Q: The target is a DUF6516 family protein from Rummeliibacillus.

Target sequence: MNVVQQQRISEIQRLFEENLDVFDRKNPLMVKIKAKGISKVVATLPLINHPKYSATILNISETLDDDGEITSYHYGWELSQEVEKLSKQRRHITAYGNEDHSGPPMFEKDQYHHHHIPYDPAKRQHTNVKNLETVIEILKKYIVEGKIYNQSHLF

Starting minibinder: STEHRITLGGFLAIIREGDNGIFVYFLIEDDDDDDEEDEEEEEIERELLRRALAIMERLRRRRQ

Structure prediction before any mutation:
Amino acid sequence: MNVVQQQRISEIQRLFEENLDVFDRKNPLMVKIKAKGISKVVATLPLINHPKYSATILNISETLDDDGEITSYHYGWELSQEVEKLSKQRRHITAYGNEDHSGPPMFEKDQYHHHHIPYDPAKRQHTNVKNLETVIEILKKYIVEGKIYNQSHLF
Amino acid sequence: STEHRITLGGFLAIIREGDNGIFVYFLIEDDDDDDEEDEEEEEIERELLRRALAIMERLRRRRQ
């Protein structure tokens, strides 16, 4: 495990510990953190039950450069594995990530997006949401206030 | 914050003492393990959790 991965894992742990109004601490086995290769960190953090979706999770995937800067990320709000088995449909509620969808790299202008699940995973909207902390603040509105995801919610 | 690390059967648990209490995390360093959870792996994880909770209890008593 690389030093930049260790530092990022510690930061993810801190974010979990500081946001217990969003994250569910009851079962430590539901908190999964993985270091992949020398540059990637993935995590699954359980959320407090939502009034409509029940148990959900935040899936985190981040790729780091040698300086510890995040070069690629995906933050998915998803049904828990248990709830997904019961529904047998549409696991993803929404997600935020950066992917290169433009043509030649020199013309890339907007690499940030989110996509709507369960509507159409091929449809994506531009977003200013660029980091994990902002995603957690958005999830607080849904988890704490009990809001239902709506594709017209602009963040 | 301070942390303690314990390992059992290739699994790692981190017991982390922070401002909002003491937390346990399971850390995995290999990426191909997700589809091979069996009874032996589940037993190892439960035993690792039991050991981590014992450390947590000792740390809580020290803070009082």

A: All structures and outcomes here come from computation rather than measurement.

Q: What happens when the binder's Tyr25 changes to Ser?

A: The design is predicted to bind far worse, and no reliable placement emerges. Tyr25, on the binder's third strand, lies against the target's Gln13, Phe16, Glu17 and Val31, hydrogen bonding to Glu17 and the Gln13 backbone. Serine is probably too short to do either job.

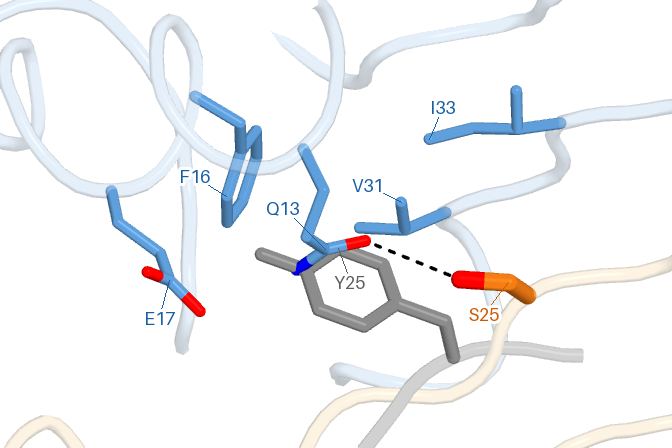
Tyr25 to Ser near the target's Gln13, Phe16, Glu17 and Val31, with the old side chain gray, the new one orange and target residues blue. Here and below, any dashes link polar atoms that lie close in one sampled model; the description keeps to bonds found in a majority of the models.

Q: And Arg16 to Trp, Phe23 to Glu and Asp31 to Glu together?

A: Predicted binding is much worse, with the placement uncertain. Arg16, on the second strand, forms a salt bridge with the target's Glu17. Phe23, on the third, meets the target's Phe16, Glu17, Leu20 and Arg25, while Asp31, in a loop, touches its Lys36. Burying a charge in place of Phe23 could be costly, but the three effects cannot be separated.

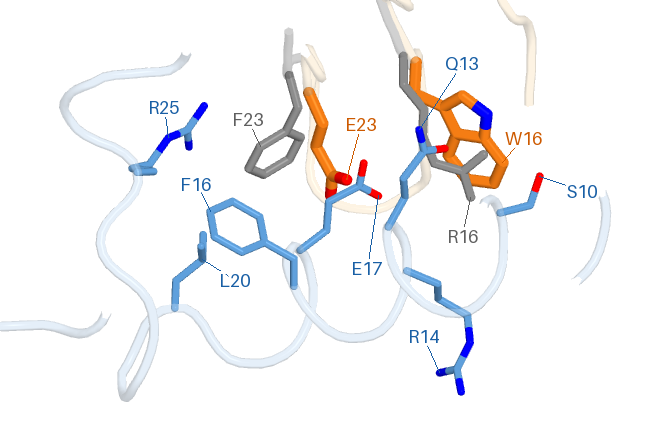
Phe23 to Glu and Arg16 to Trp, overlaid on the earlier pose, near the target's Gln13, Phe16, Glu17 and Leu20.

Q: What about Glu29 to Leu?

A: It is predicted to bind about as well, and the start remains the running best. This third-strand glutamate only grazes the target's Met1 and Ala35, and leucine finds no lasting partner, so little seems at stake.

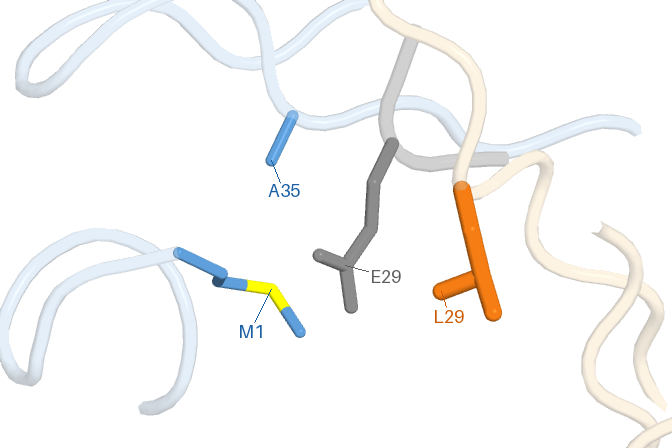
Glu29 to Leu beside the target's Met1 and Ala35.

Q: How does Arg16 to Ile fare?

A: The design is predicted to bind far worse and has no dependable pose. Arginine rests against the target's Gln13 and pairs with its Glu17. Isoleucine lacks both the reach and the positive charge, which likely matter here.

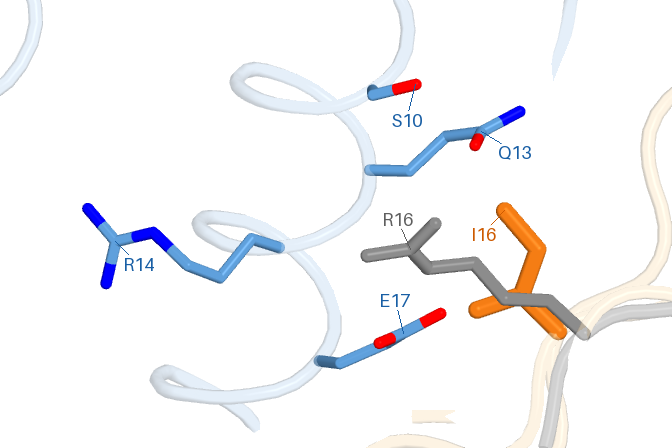
Arg16 to Ile, overlaid on the earlier pose, near the target's Gln13 and Glu17.

Q: What does Phe26 to Trp do?

A: It is predicted to bind worse, with an uncertain placement. Phe26, on the third strand, touches the target's Pro28 and Leu29, and its backbone pairs with the target's Ile33. A larger ring may crowd that pairing.

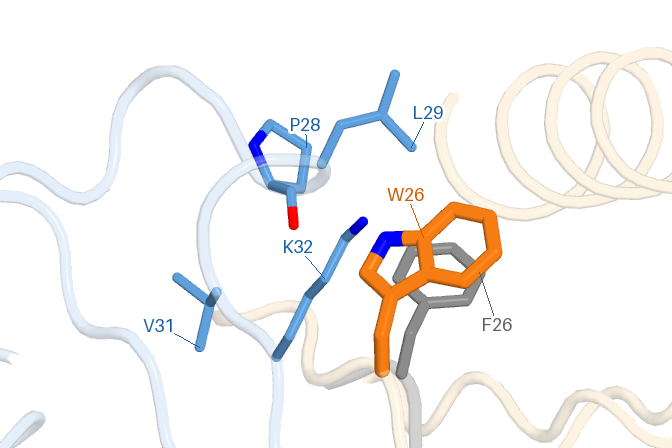
Phe26 to Trp near the target's Pro28, Leu29, Val31 and Lys32.

Q: Suppose one step combines Phe11 to Met, Gly18 to Thr and Leu27 to Ile?

A: This design is predicted to bind better and becomes the running best. On the third strand, Ile27 keeps leucine's contact with the target's Ile33 and trades its Met1 for Ile9. Met11, on the second strand, stays clear of the target, while Thr18, in a loop, brushes its Glu17. The binder's Glu29 now hydrogen bonds to the target's Met1 backbone and Asp30 pairs with its Ala35, though Arg16 leaves its Gln13. Branched isoleucine favors strands and may help extend the pairing, but no substitution can take sole credit.

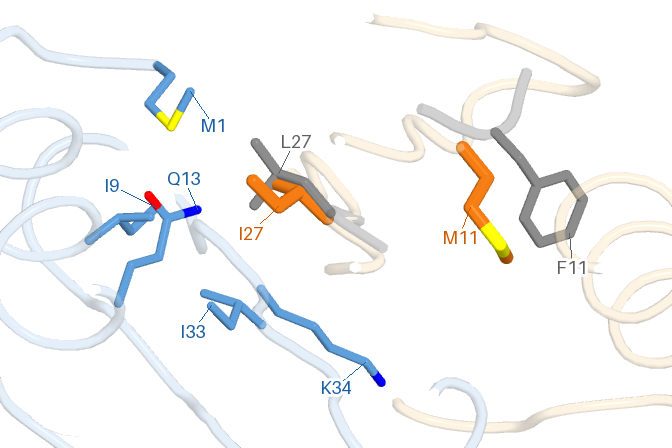
Leu27 to Ile and Phe11 to Met, with the target's Met1, Ile9 and Ile33.

Q: What comes of Phe26 to Leu?

A: Predicted binding is better, so Leu26 joins the running best. The side chain exchanges the target's Pro28 and Leu29 for Lys32, and the backbone now pairs with its Val31 as well as Ile33. The binder's Ile22 loses a backbone hydrogen bond to the target's Arg25. Given the tryptophan result, less bulk plausibly lets the strands align more closely.

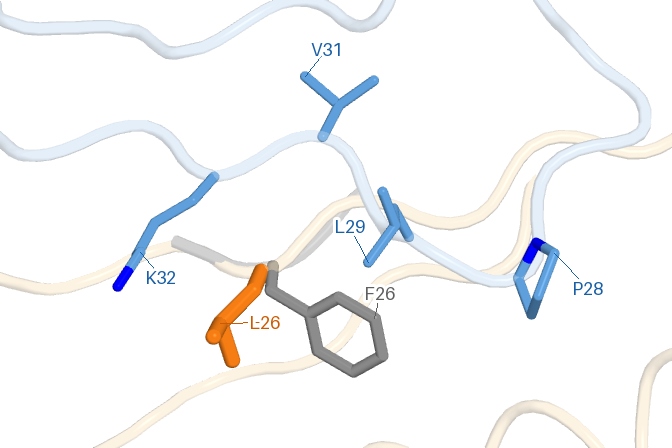
Phe26 to Leu near the target's Pro28, Leu29, Val31 and Lys32.

Q: And Phe23 to Arg?

A: That is predicted to bind far worse. Arginine abandons the target's Phe16, Glu17, Leu20 and Arg25 and touches its Leu29 instead. The binder's Asn20 and Tyr25 lose hydrogen bonds to the target helix as the neighboring contacts rearrange. A charged group probably suits this partly hydrophobic patch poorly.

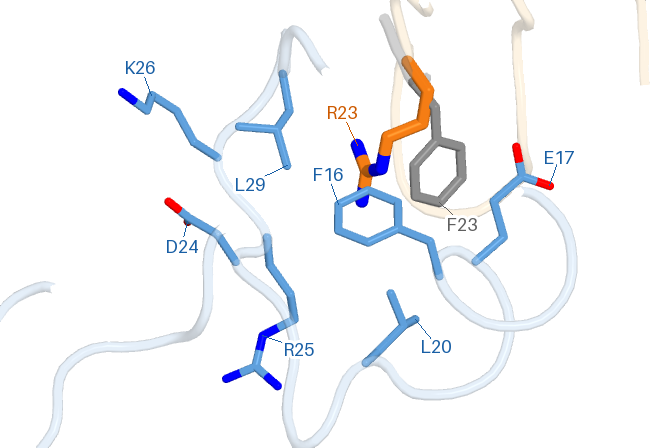
Phe23 to Arg among the target's Phe16, Glu17, Leu20, Arg25 and Leu29.

Q: How about Phe23 to Lys?

A: Binding is again predicted to be far worse. Of the ring's target partners, lysine keeps only Phe16, and the same hydrogen bonds disappear. A flexible, charged chain seems a poor stand-in for a flat ring.

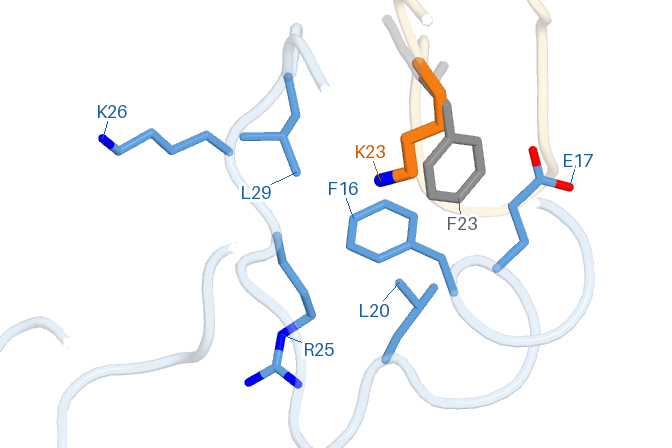
Phe23 to Lys near the target's Phe16, Glu17, Leu20 and Arg25.

Q: What about Phe23 to Met?

A: It is predicted to bind worse, though by less than the charged versions. Methionine retains the target's Glu17, Leu20 and Arg25 but misses its Phe16, and the binder's Asn20 loses its bond to the Glu17 backbone. Being hydrophobic apparently helps, but does not replace the aromatic contact.

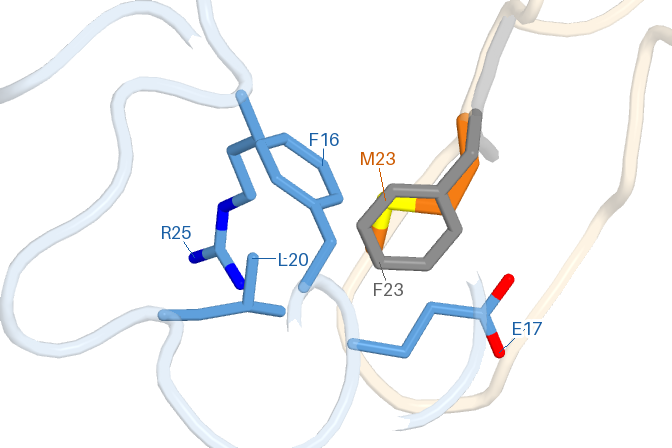
Phe23 to Met near the target's Phe16, Glu17, Leu20 and Arg25.

Q: What happens with Asn20 to Tyr, Tyr25 to Phe and Glu37 to Asp?

A: Together they are predicted to bind much worse. Phe25 keeps tyrosine's packing but, lacking the hydroxyl, loses the hydrogen bonds to the target's Gln13 and Glu17. In the loops, Tyr20 drops the bond to the Glu17 backbone, and Asp37 forms a salt bridge with the target's Lys34 instead of Lys32. The lost hydrogen bonds are a likely cause, though no substitution is isolated.

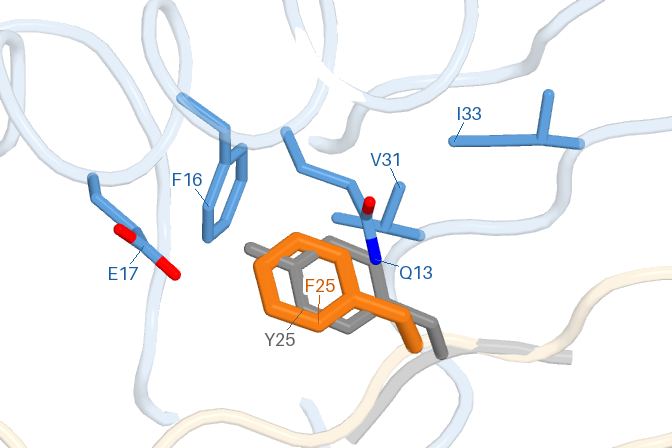
Tyr25 to Phe among the target's Gln13, Phe16, Glu17 and Val31.

Q: What does Leu49 to Pro do?

A: Worse binding is predicted. Both residues touch the target's Met30 from the binder's helix, while the binder's Leu26 loses contact with the target's Lys32 and other contacts shuffle. These shifts explain little, but proline may distort the helix.

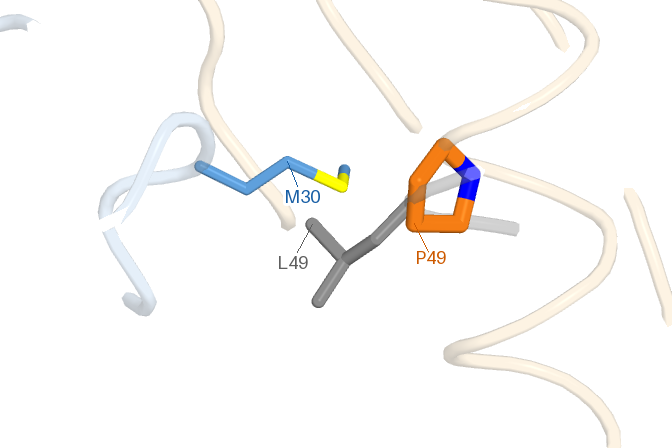
Leu49 to Pro beside the target's Met30.

Q: And a step with Phe23 to Met, Glu29 to Asp and Glu45 to Pro?

A: The combination is predicted to bind worse. Met23 again misses the target's Phe16, while Asp29 preserves the contacts with its Met1. Pro45, in the helix, gives up a salt bridge with the target's Lys32, which the binder's Glu41 takes over. Met23 alone is already unfavorable, so the others' effects are unclear.

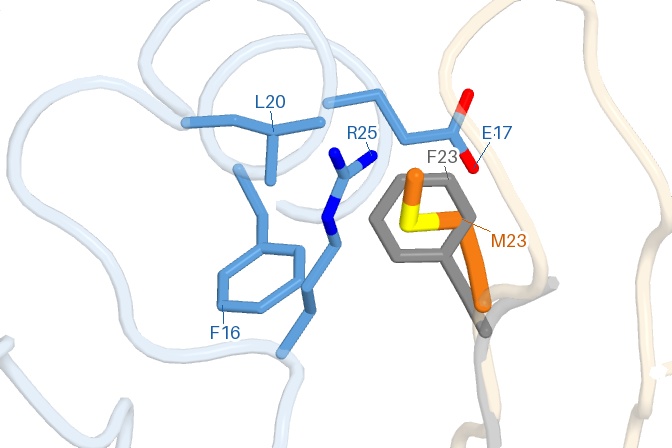
Phe23 to Met with the target's Phe16, Glu17, Leu20 and Arg25.

Q: How does Tyr25 to His fare?

A: It is predicted to bind far worse. Histidine still touches the target's Gln13 and Val31 and hydrogen bonds to its Glu17, but loses the Gln13 backbone bond and the packing against Phe16 and Glu17. The site appears to need tyrosine's full ring and distant hydroxyl.

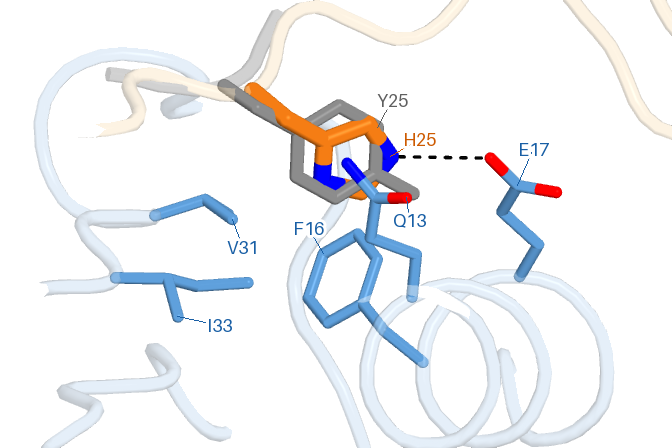
Tyr25 to His among the target's Gln13, Phe16, Glu17 and Val31.

Q: What about Asn20 to Pro?

A: The design is predicted to bind worse. From its loop, Asn20 hydrogen bonds to the target's Glu17 and Arg25, whereas proline just skims Arg25. Proline cannot donate a hydrogen bond and stiffens the loop, and either could account for the drop.

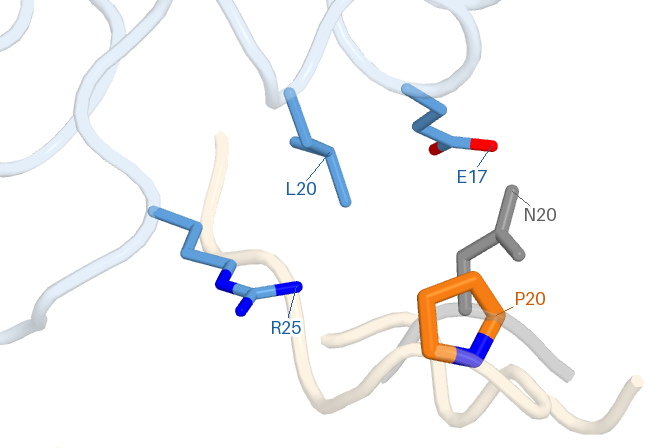
Asn20 to Pro near the target's Glu17, Leu20 and Arg25.

Q: What comes of Val24 to Trp?

A: Predicted binding is worse. On the third strand, valine sits against the target's Met30. Tryptophan instead meets its Asn27, Pro28 and Leu29, and the binder's Asn20 loses its bond to the target's Arg25. The extra bulk may disturb the fit despite touching more residues.

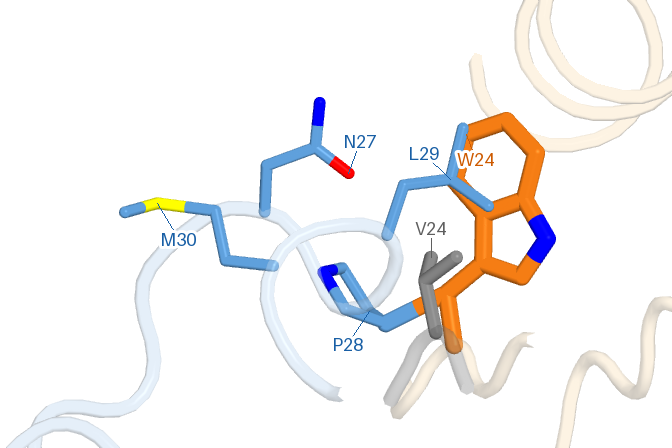
Val24 to Trp near the target's Asn27, Pro28, Leu29 and Met30.

Q: And Thr7 to Pro?

A: It is predicted to bind better and becomes the running best. Neither residue holds a contact with the target from this first-strand position. The binder's Ile22 replaces Asn20 in bonding to the target's Arg25, and Ile27 touches its Ile9. These small shifts do not clearly explain the gain, which may come through the binder's own fold.

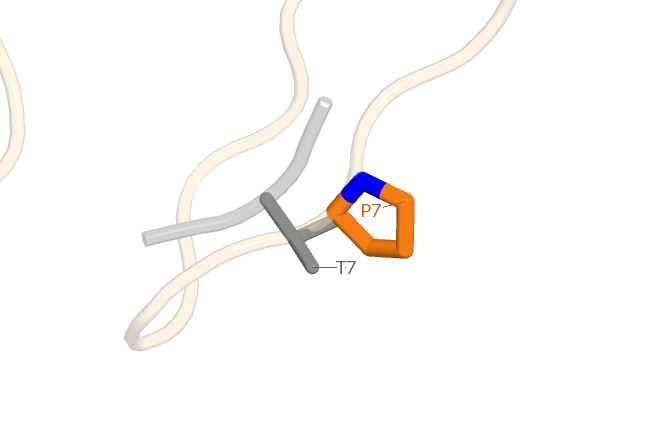
Thr7 to Pro, with no target residue near enough to be drawn.

Q: Which design is best overall?

A: The one carrying Pro7, Met11, Thr18, Leu26 and Ile27. It is predicted to bind far better than the start, with a confidently modelled interface.

Final sequence: STEHRIPLGGMLAIIRETDNGIFVYLIIEDDDDDDEEDEEEEEIERELLRRALAIMERLRRRRQ

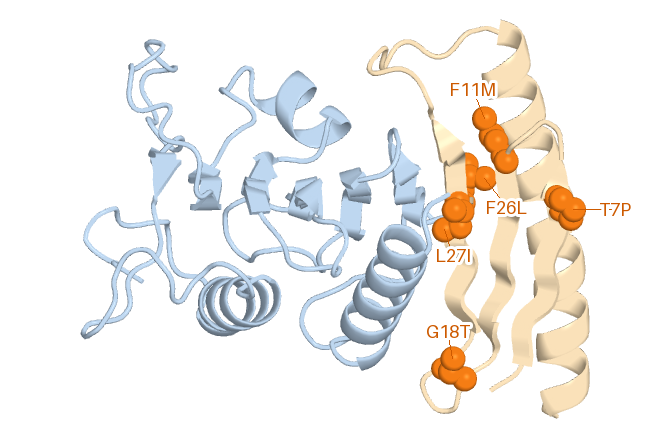
The final complex, with the target pale blue, the binder pale orange and side chains that differ from the start as orange spheres.

Q: What does this target want from a binder?

A: The predictions favor a strand that pairs with the target's Val31, Ile33 and Ala35, carrying modest hydrophobic side chains like the binder's Val24, Leu26 and Ile27. Facing the target's helix, they favor an aromatic Phe23 against its Phe16 and Leu20, Tyr25 supplying both ring and hydroxyl, Arg16 pairing with its Glu17, and Asn20 bonding to that residue's backbone. The binder's helix adds leucines against the target's Leu29 and Met30, and acidic residues meet its lysines, though their individual worth is less clear.

The predictions disfavor charge at binder position 23, smaller replacements for Tyr25, loss of Arg16, tryptophan at 24 or 26, and proline at 20 or 49.